Side-chain replacements in a minibinder against a bacterial GAF domain-containing protein

The target was a bacterial GAF domain-containing protein.

Target sequence: MSNTIVILNKEQVYQILLKQAKSLVDKKVDDVANMANVSRLIMEHFPHHWIGFYRVVNNELILGPFNGPIACTRIQFGKGVCGTAWRLQQTQIVADVHQFPGHIACSALSNAEIVVPCVRNNEVYAVLDIDSTEFGAFDNVDATYLEELVSYL

Starting binder sequence: NLTPDGKTDAEVRRDAFIELGSLEVYKLNLAAEKAERRAGKESPVALSLKRKASELATYLRSLA

Structure prediction before any mutation:
Amino acid sequence: MSNTIVILNKEQVYQILLKQAKSLVDKKVDDVANMANVSRLIMEHFPHHWIGFYRVVNNELILGPFNGPIACTRIQFGKGVCGTAWRLQQTQIVADVHQFPGHIACSALSNAEIVVPCVRNNEVYAVLDIDSTEFGAFDNVDATYLEELVSYL
Amino acid sequence: NLTPDGKTDAEVRRDAFIELGSLEVYKLNLAAEKAERRAGKESPVALSLKRKASELATYLRSLA
Repeated sequence: MSNTIVILNKEQVYQILLKQAKSLVDKKVDDVANMANVSRLIMEHFPHHWIGFYRVVNNELILGPFNGPIACTRIQFGKGVCGTAWRLQQTQIVADVHQFPGHIACSALSNAEIVVPCVRNNEVYAVLDIDSTEFGAFDNVDATYLEELVSYL
Repeated sequence: NLTPDGKTDAEVRRDAFIELGSLEVYKLNLAAEKAERRAGKESPVALSLKRKASELATYLRSLA
């Protein structure tokens, strides 16, 4: 008798994503390789407008691996949603980016954004940035599962 | 071989296939909802995506 569920909800999709990520991430390779695969893995489950990483390099966020349109290459500390997530070391959920003070419009089609800081030794070394064309696309379920996901890196 | 939960290799492969298909059903329904927000619930694109999702879900249930 099968217990397999055919109709999934968002939380169940994230649970499958996390299982696959645990198998996919290789602590023996460079961070860029894992970030590339993780950004692609998220896109395969949740085809958002833009999914990628910015890496802390020389006190700036520098564009890392991503899926989506061409993006900004540099983001300053405390600037935009990404810089704010870095400064606060806290996930930022933005239902409407046009109402976020100091938003950096790297893509004209972005309407909602979630940014999750990646932390090692109590320092942010990168942020996971996800943009959607749909207002209010992200909520605490996204934050909970994406925070767990980046903890594997 | 049996897994720790007593499944055969064939049952493991079938369940994995259904899992992948269920992810596709989820994405089809998500795309349909987006099309509805943009063009209304009578959108030909939205209706086509819902039909594809329903047909796939029906097929997957027949395998379970």

All structures and effects on binding described here came from computation rather than measurement.

(1) The first variant was V45K+A64Q. Val45, in the binder's second helix, had no stable target contact, and the terminal Ala64 grazed target Ser2. The predicted effect was positive, and this variant became the parent. Lys45 stayed out of the interface, whereas Gln64 lay against target Thr4 and hydrogen-bonded to its backbone. The longer, polar side chain may have secured the binder's end, although neither replacement was tested alone.

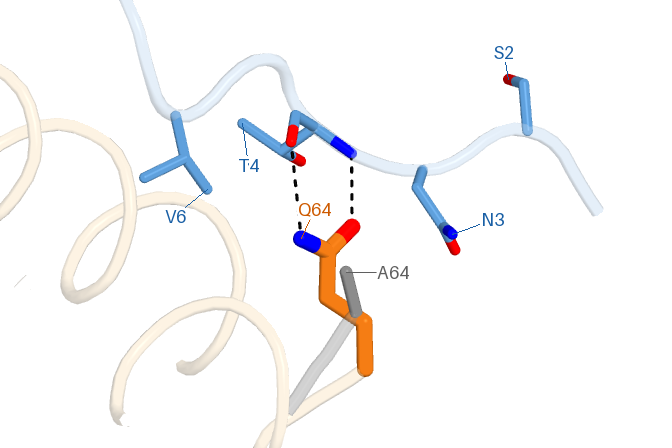
A64Q near target Ser2, Asn3 and Thr4, with the old side chain gray, the new one orange and target residues blue. Dashes in these pictures mark polar contacts in a single prediction; the text counts only contacts that most of the models share.

(2) L30Y+K34R altered the first helix, where Leu30 had no lasting contact and Lys34 rested against target Glu134. The variant scored level with the parent and was not kept. Tyr30 only brushed target Ser132 and Glu134, and Arg34 preserved both the charge and the packing of lysine, which probably left the interface much as it was.

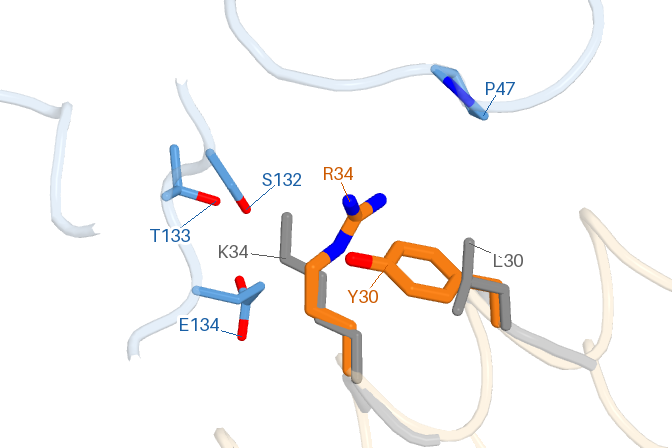
L30Y+K34R beside target Pro47, Ser132, Thr133 and Glu134.

(3) In L23V+L60E, the replaced residues were Leu23, which contacted target Val13, Ile16 and His45, and Leu60, which met target Val6 from the second helix. The pair was computed to be highly unfavorable and was discarded. No reliable binding arrangement emerged. Valine may have been too short for its hydrophobic patch, or glutamate too polar to cover Val6.

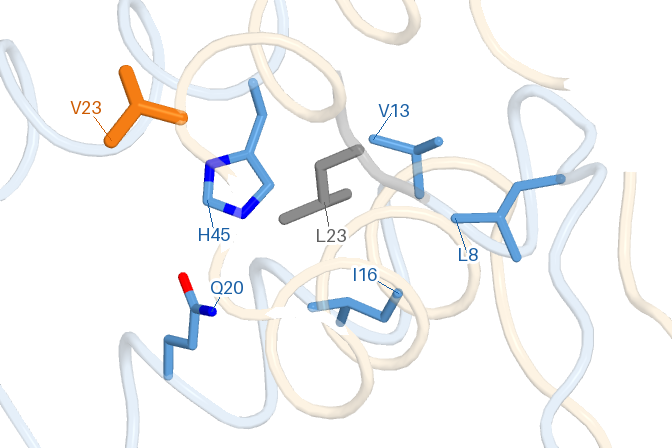
L23V superimposed on the parent's pose, near target Val13, Ile16 and His45.

(4) R38L+R61K replaced Arg38, salt-bridged to target Glu134, and Arg61, which lay against target Val6. It scored below the parent, which was retained. Leu38 made no stable contact, while Lys61 still covered Val6. Leucine may be a poor neighbor for an acidic residue, but the contacts alone did not establish the cause.

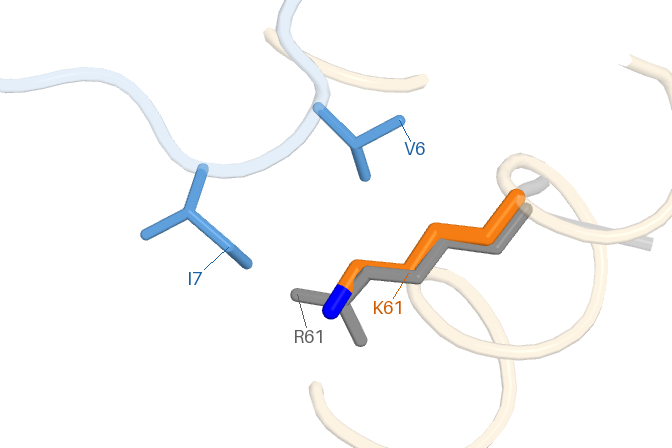
R61K beside target Val6 and Ile7.

(5) D15T+L23Y changed Asp15, hydrogen-bonded to target Thr4, and Leu23, seated on target Val13, Ile16 and His45. The predicted effect was strongly negative, so the parent stood. The binder could not be placed with confidence. Tyrosine's ring may have crowded the patch, and threonine may have failed to supply aspartate's hydrogen bond.

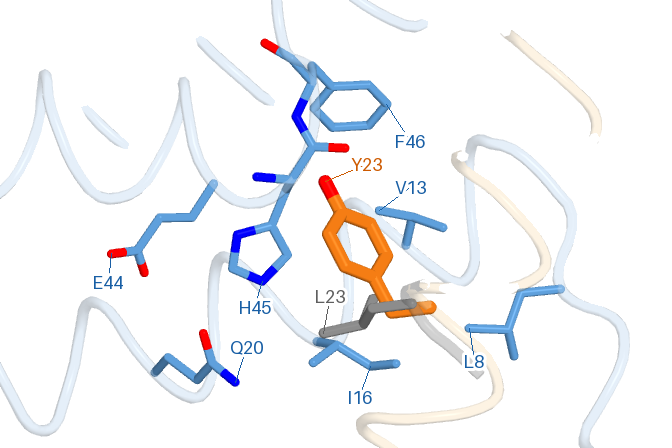
L23Y overlaid on the parent's pose, among target Val13, Ile16, His45 and Phe46.

(6) E11R+R38K reversed the charge of Glu11, which had no steady partner, and shortened Arg38, paired with target Glu134. Predicted binding was essentially unchanged, and neither replacement was kept. Arg11 grazed target Ser2, and Lys38 did not maintain the salt bridge, suggesting that this particular ion pair was dispensable.

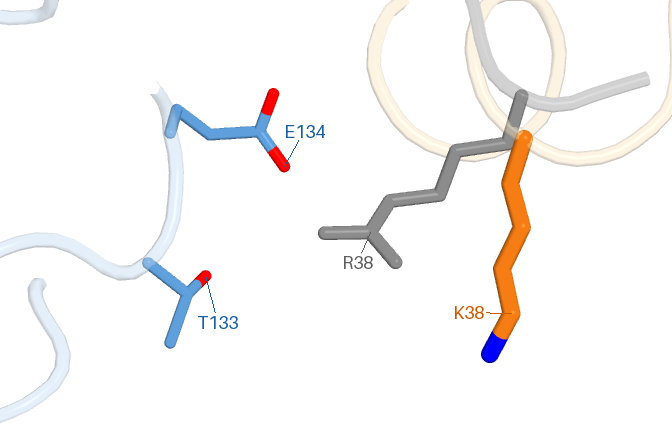
R38K near target Thr133 and Glu134.

(7) R38K+R61M exchanged the arginines that contacted target Glu134 and Val6, respectively. The computed effect was neutral, leaving the parent in place. Lys38 again lacked a stable contact, Met61 lay across target Val6 and Ile7, and binder Ser22 lost its hydrogen bonds to the backbone of target Ile5 and Val6. Either the added packing offset these losses or they mattered little.

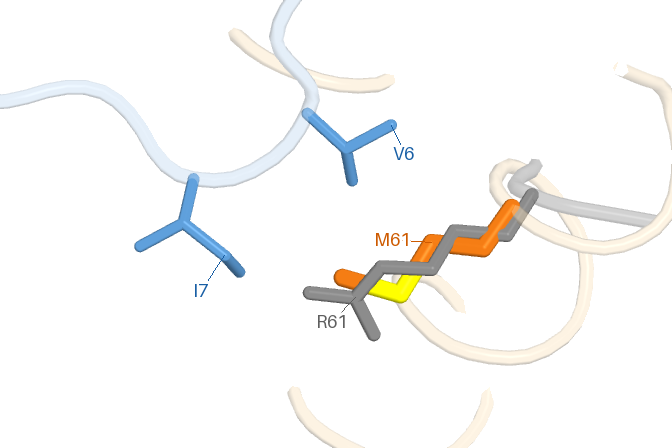
R61M alongside target Val6 and Ile7.

(8) L23I+R38H introduced an isomer of Leu23, which touched target Val13, Ile16 and His45, and replaced Arg38 opposite target Glu134. This variant was predicted to bind more tightly and became the parent. Ile23 retained Ile16 and His45, and His38 hydrogen-bonded to Glu134. Elsewhere, binder Lys27 reached target His45 and binder Lys34 gained a hydrogen bond to target Thr133, while binder Tyr26 lost contact with target Asn9. The helix may have settled more favorably, though the two contributions could not be separated.

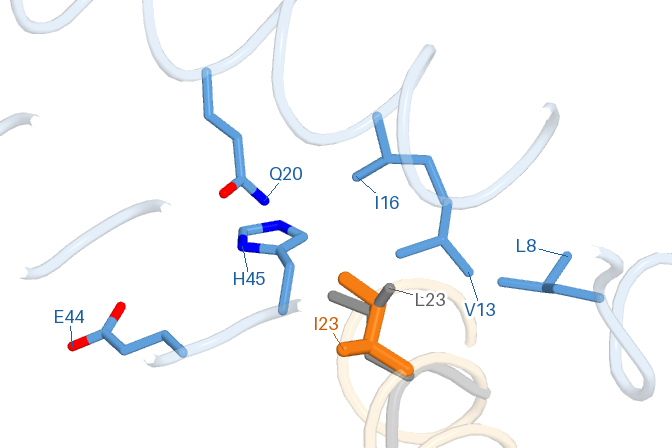
L23I among target Leu8, Val13, Ile16 and His45.

(9) L60Y+R61G replaced two adjacent residues that both rested on target Val6. The variant scored far below the parent and was dropped. Tyr60 and Gly61 made only glancing contact, and binder Ser22 lost both its backbone hydrogen bonds to the target and its packing against Val6. A bulky ring beside a residue with no side chain probably left the valine poorly covered, and glycine may also have destabilized the helix.

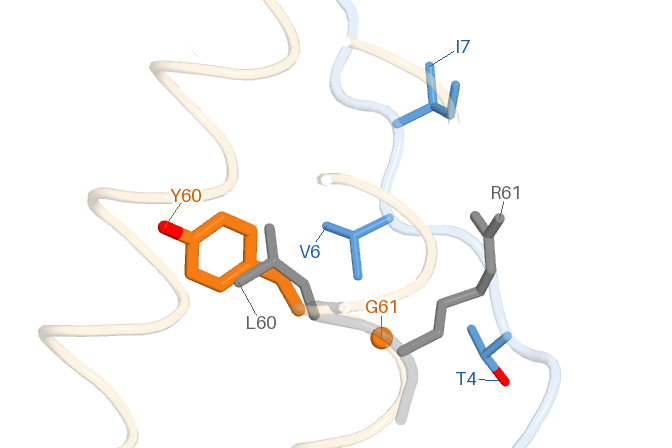
L60Y+R61G near target Thr4, Val6 and Ile7.

(10) L60R+Q64S changed Leu60, on target Val6, and Gln64, which in this parent only brushed target Thr4 and Val6. Binding was predicted to be much weaker, and the parent was kept. No dependable model of the complex resulted. A charged arginine plausibly suited the nonpolar valine poorly, although serine's shorter reach could have contributed.

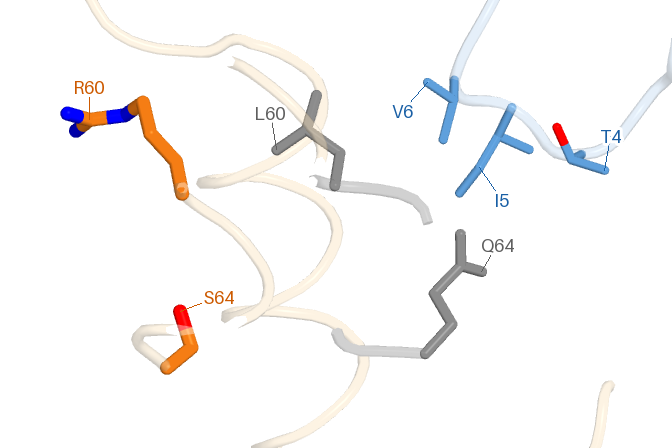
L60R+Q64S placed on the parent's pose, beside target Thr4, Ile5 and Val6.

(11) E19W+V25I enlarged binder Glu19, which lay on target Ile16 and formed a salt bridge with target Lys19, and binder Val25, which skimmed target Val6 and Ile7. Computed to be very unfavorable, the variant was set aside. Its position on the target was uncertain. Tryptophan cannot form that salt bridge, and either larger side chain might have obstructed the approach.

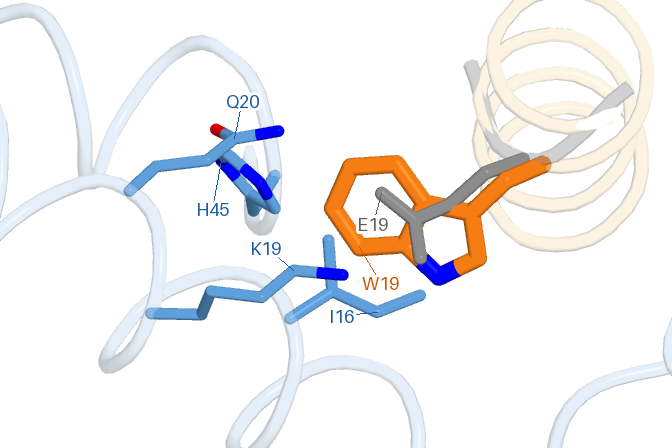
E19W superimposed on the parent's pose, near target Ile16, Lys19 and Gln20.

(12) E19Y+A57S combined another replacement of Glu19, the partner of target Ile16 and Lys19, with one of Ala57, in light contact with target Val6 and Ile7. The predicted effect was sharply negative, and neither was carried forward. No convincing complex was obtained. Loss of the negative charge would account for both aromatic variants at position 19, but each had a second replacement that might share responsibility.

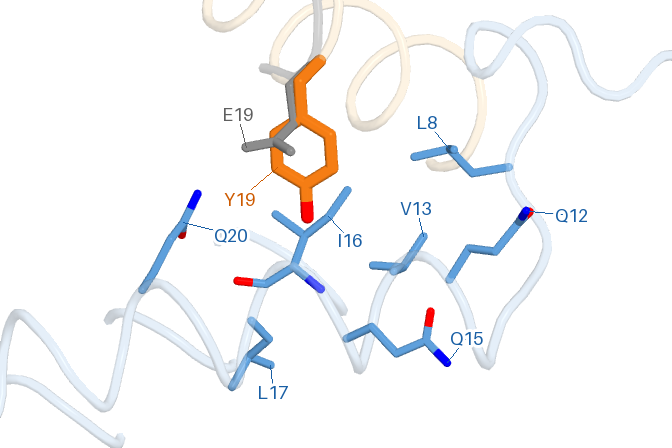
E19Y overlaid on the parent's pose, near target Gln12, Gln15, Ile16 and Gln20.

(13) Y26Q+A57V replaced Tyr26, whose side chain lay against target Lys10, Val13 and Phe46, and Ala57, at the edge of target Val6 and Ile7. The parent scored far above this variant and remained. The new contacts could not be assigned reliably. Glutamine probably lacked the broad nonpolar face this site favored, and valine may have crowded its neighbors.

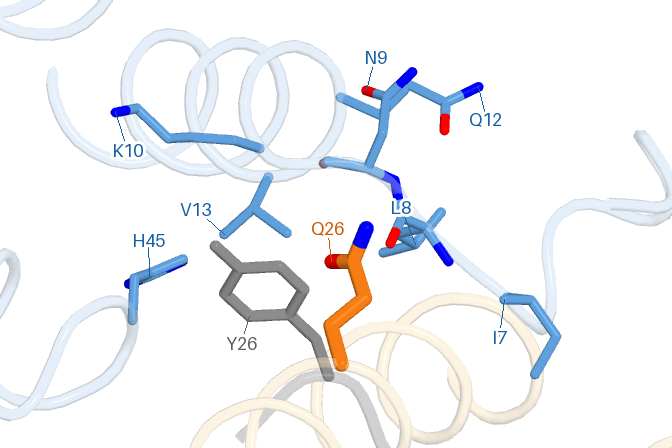
Y26Q placed on the parent's pose, among target Asn9, Lys10 and Val13.

(14) Y26F+L60Y removed the hydroxyl from Tyr26, on target Lys10, Val13 and Phe46, and enlarged Leu60, on target Val6. The variant was predicted to bind far more weakly and was rejected. It had no well-defined binding mode. Because L60Y also appeared in variant 9, it may have been responsible, and the need for the Tyr26 hydroxyl remained unresolved.

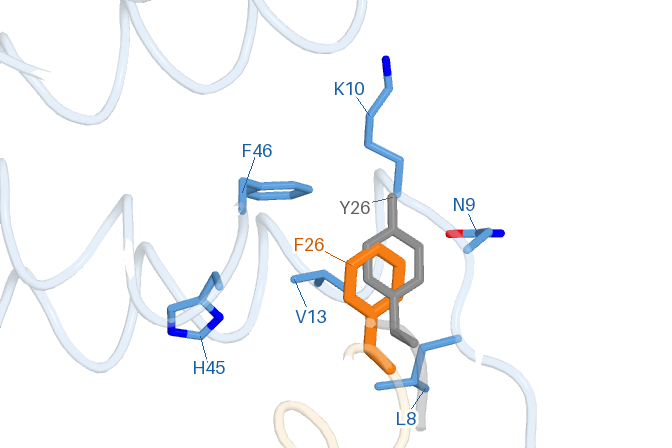
Y26F near target Lys10, Val13 and Phe46.

(15) Y26M+K34Y changed Tyr26, on that same patch, and Lys34, which hydrogen-bonded to target Thr133 and paired with target Glu134. The combination was computed to be strongly unfavorable, so the parent was unchanged. The prediction gave no trustworthy placement. Flexible methionine may have been a poor substitute for the ring, and tyrosine offered the glutamate no complementary charge.

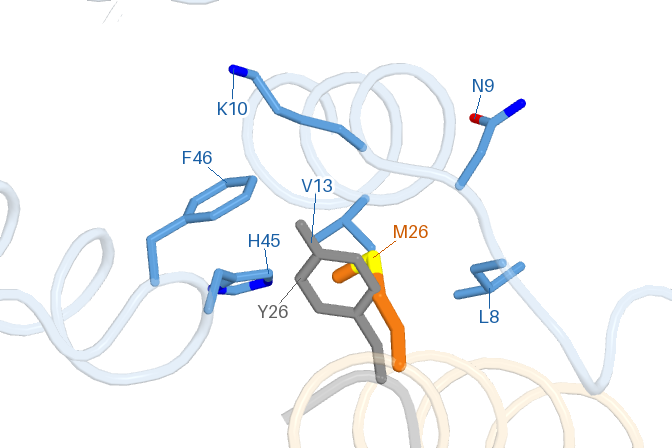
Y26M superimposed on the parent's pose, beside target Lys10, Val13 and Phe46.

(16) L28I+R61E altered Leu28, which had no persistent contact, and reversed the charge of Arg61, on target Val6. It scored about the same as the parent and was not adopted. Ile28 remained out of contact, Glu61 still lay against Val6, and binder Tyr26 regained target Asn9. Position 61 apparently contributed through its aliphatic stem rather than its charge.

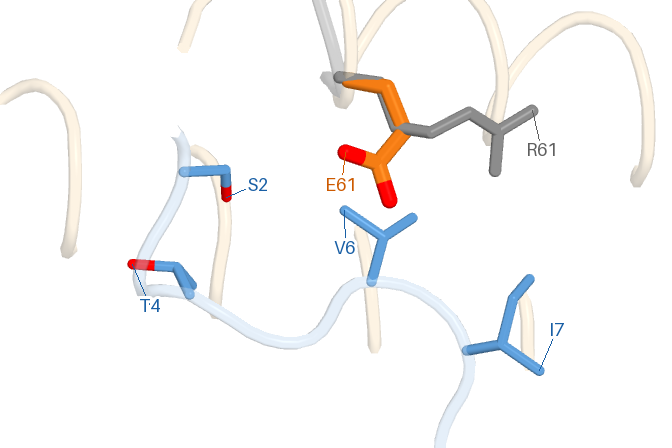
R61E near target Thr4, Val6 and Ile7.

(17) L20R+N29Q replaced binder Leu20, which grazed target Gln20, and Asn29, which had no stable contact. The predicted effect was positive, and both replacements were kept. Arg20 found no steady partner, and Gln29 lightly touched target Ile7 and Leu8. Binder Ile23 gained contact with target Val13, while binder Ser22 lost its hydrogen bonds to the target backbone. Closer seating of Ile23 may have helped, but these contacts did not clearly explain the gain.

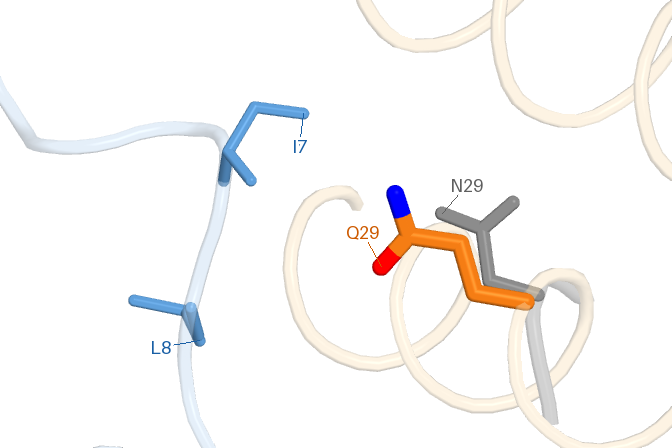
N29Q beside target Ile7 and Leu8.

Variant 17 was the best design overall, carrying L20R+L23I+N29Q+R38H+V45K+A64Q. It scored far above the starting design, and its interface was predicted with confidence.

Final binder sequence: NLTPDGKTDAEVRRDAFIERGSIEVYKLQLAAEKAERHAGKESPKALSLKRKASELATYLRSLQ

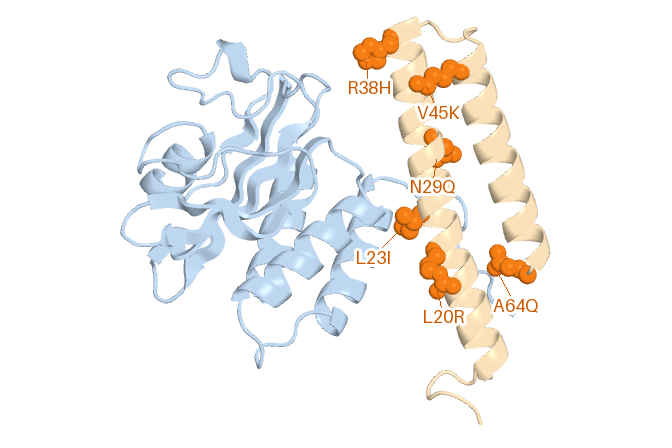
The final complex, with the target pale blue, the binder pale orange and side chains that differ from the start as orange spheres.

Taken together, the predictions favored a nonpolar center: binder Ile23 or Leu23 against target Val13, Ile16 and His45, binder Tyr26 against target Lys10, Val13 and Phe46, and binder Leu60 against target Val6. Binder Ser22 and Arg61 also covered that valine, with position 61 tolerating long side chains of differing charge.

Around this center, the favored designs kept complementary polar groups. Binder Glu19 paired with target Lys19, binder Lys34 and Arg37 offered positive charge to target Glu134, and binder His38 hydrogen-bonded to the same glutamate. Binder Asp15, Ile18 and Gln64 held target Thr4.

The predictions disfavored variants with aromatic residues at binder position 19, valine or tyrosine at 23, replacements of Tyr26, or a charged residue or tyrosine at 60. Because every variant carried two replacements, these preferences for individual positions remain inferences.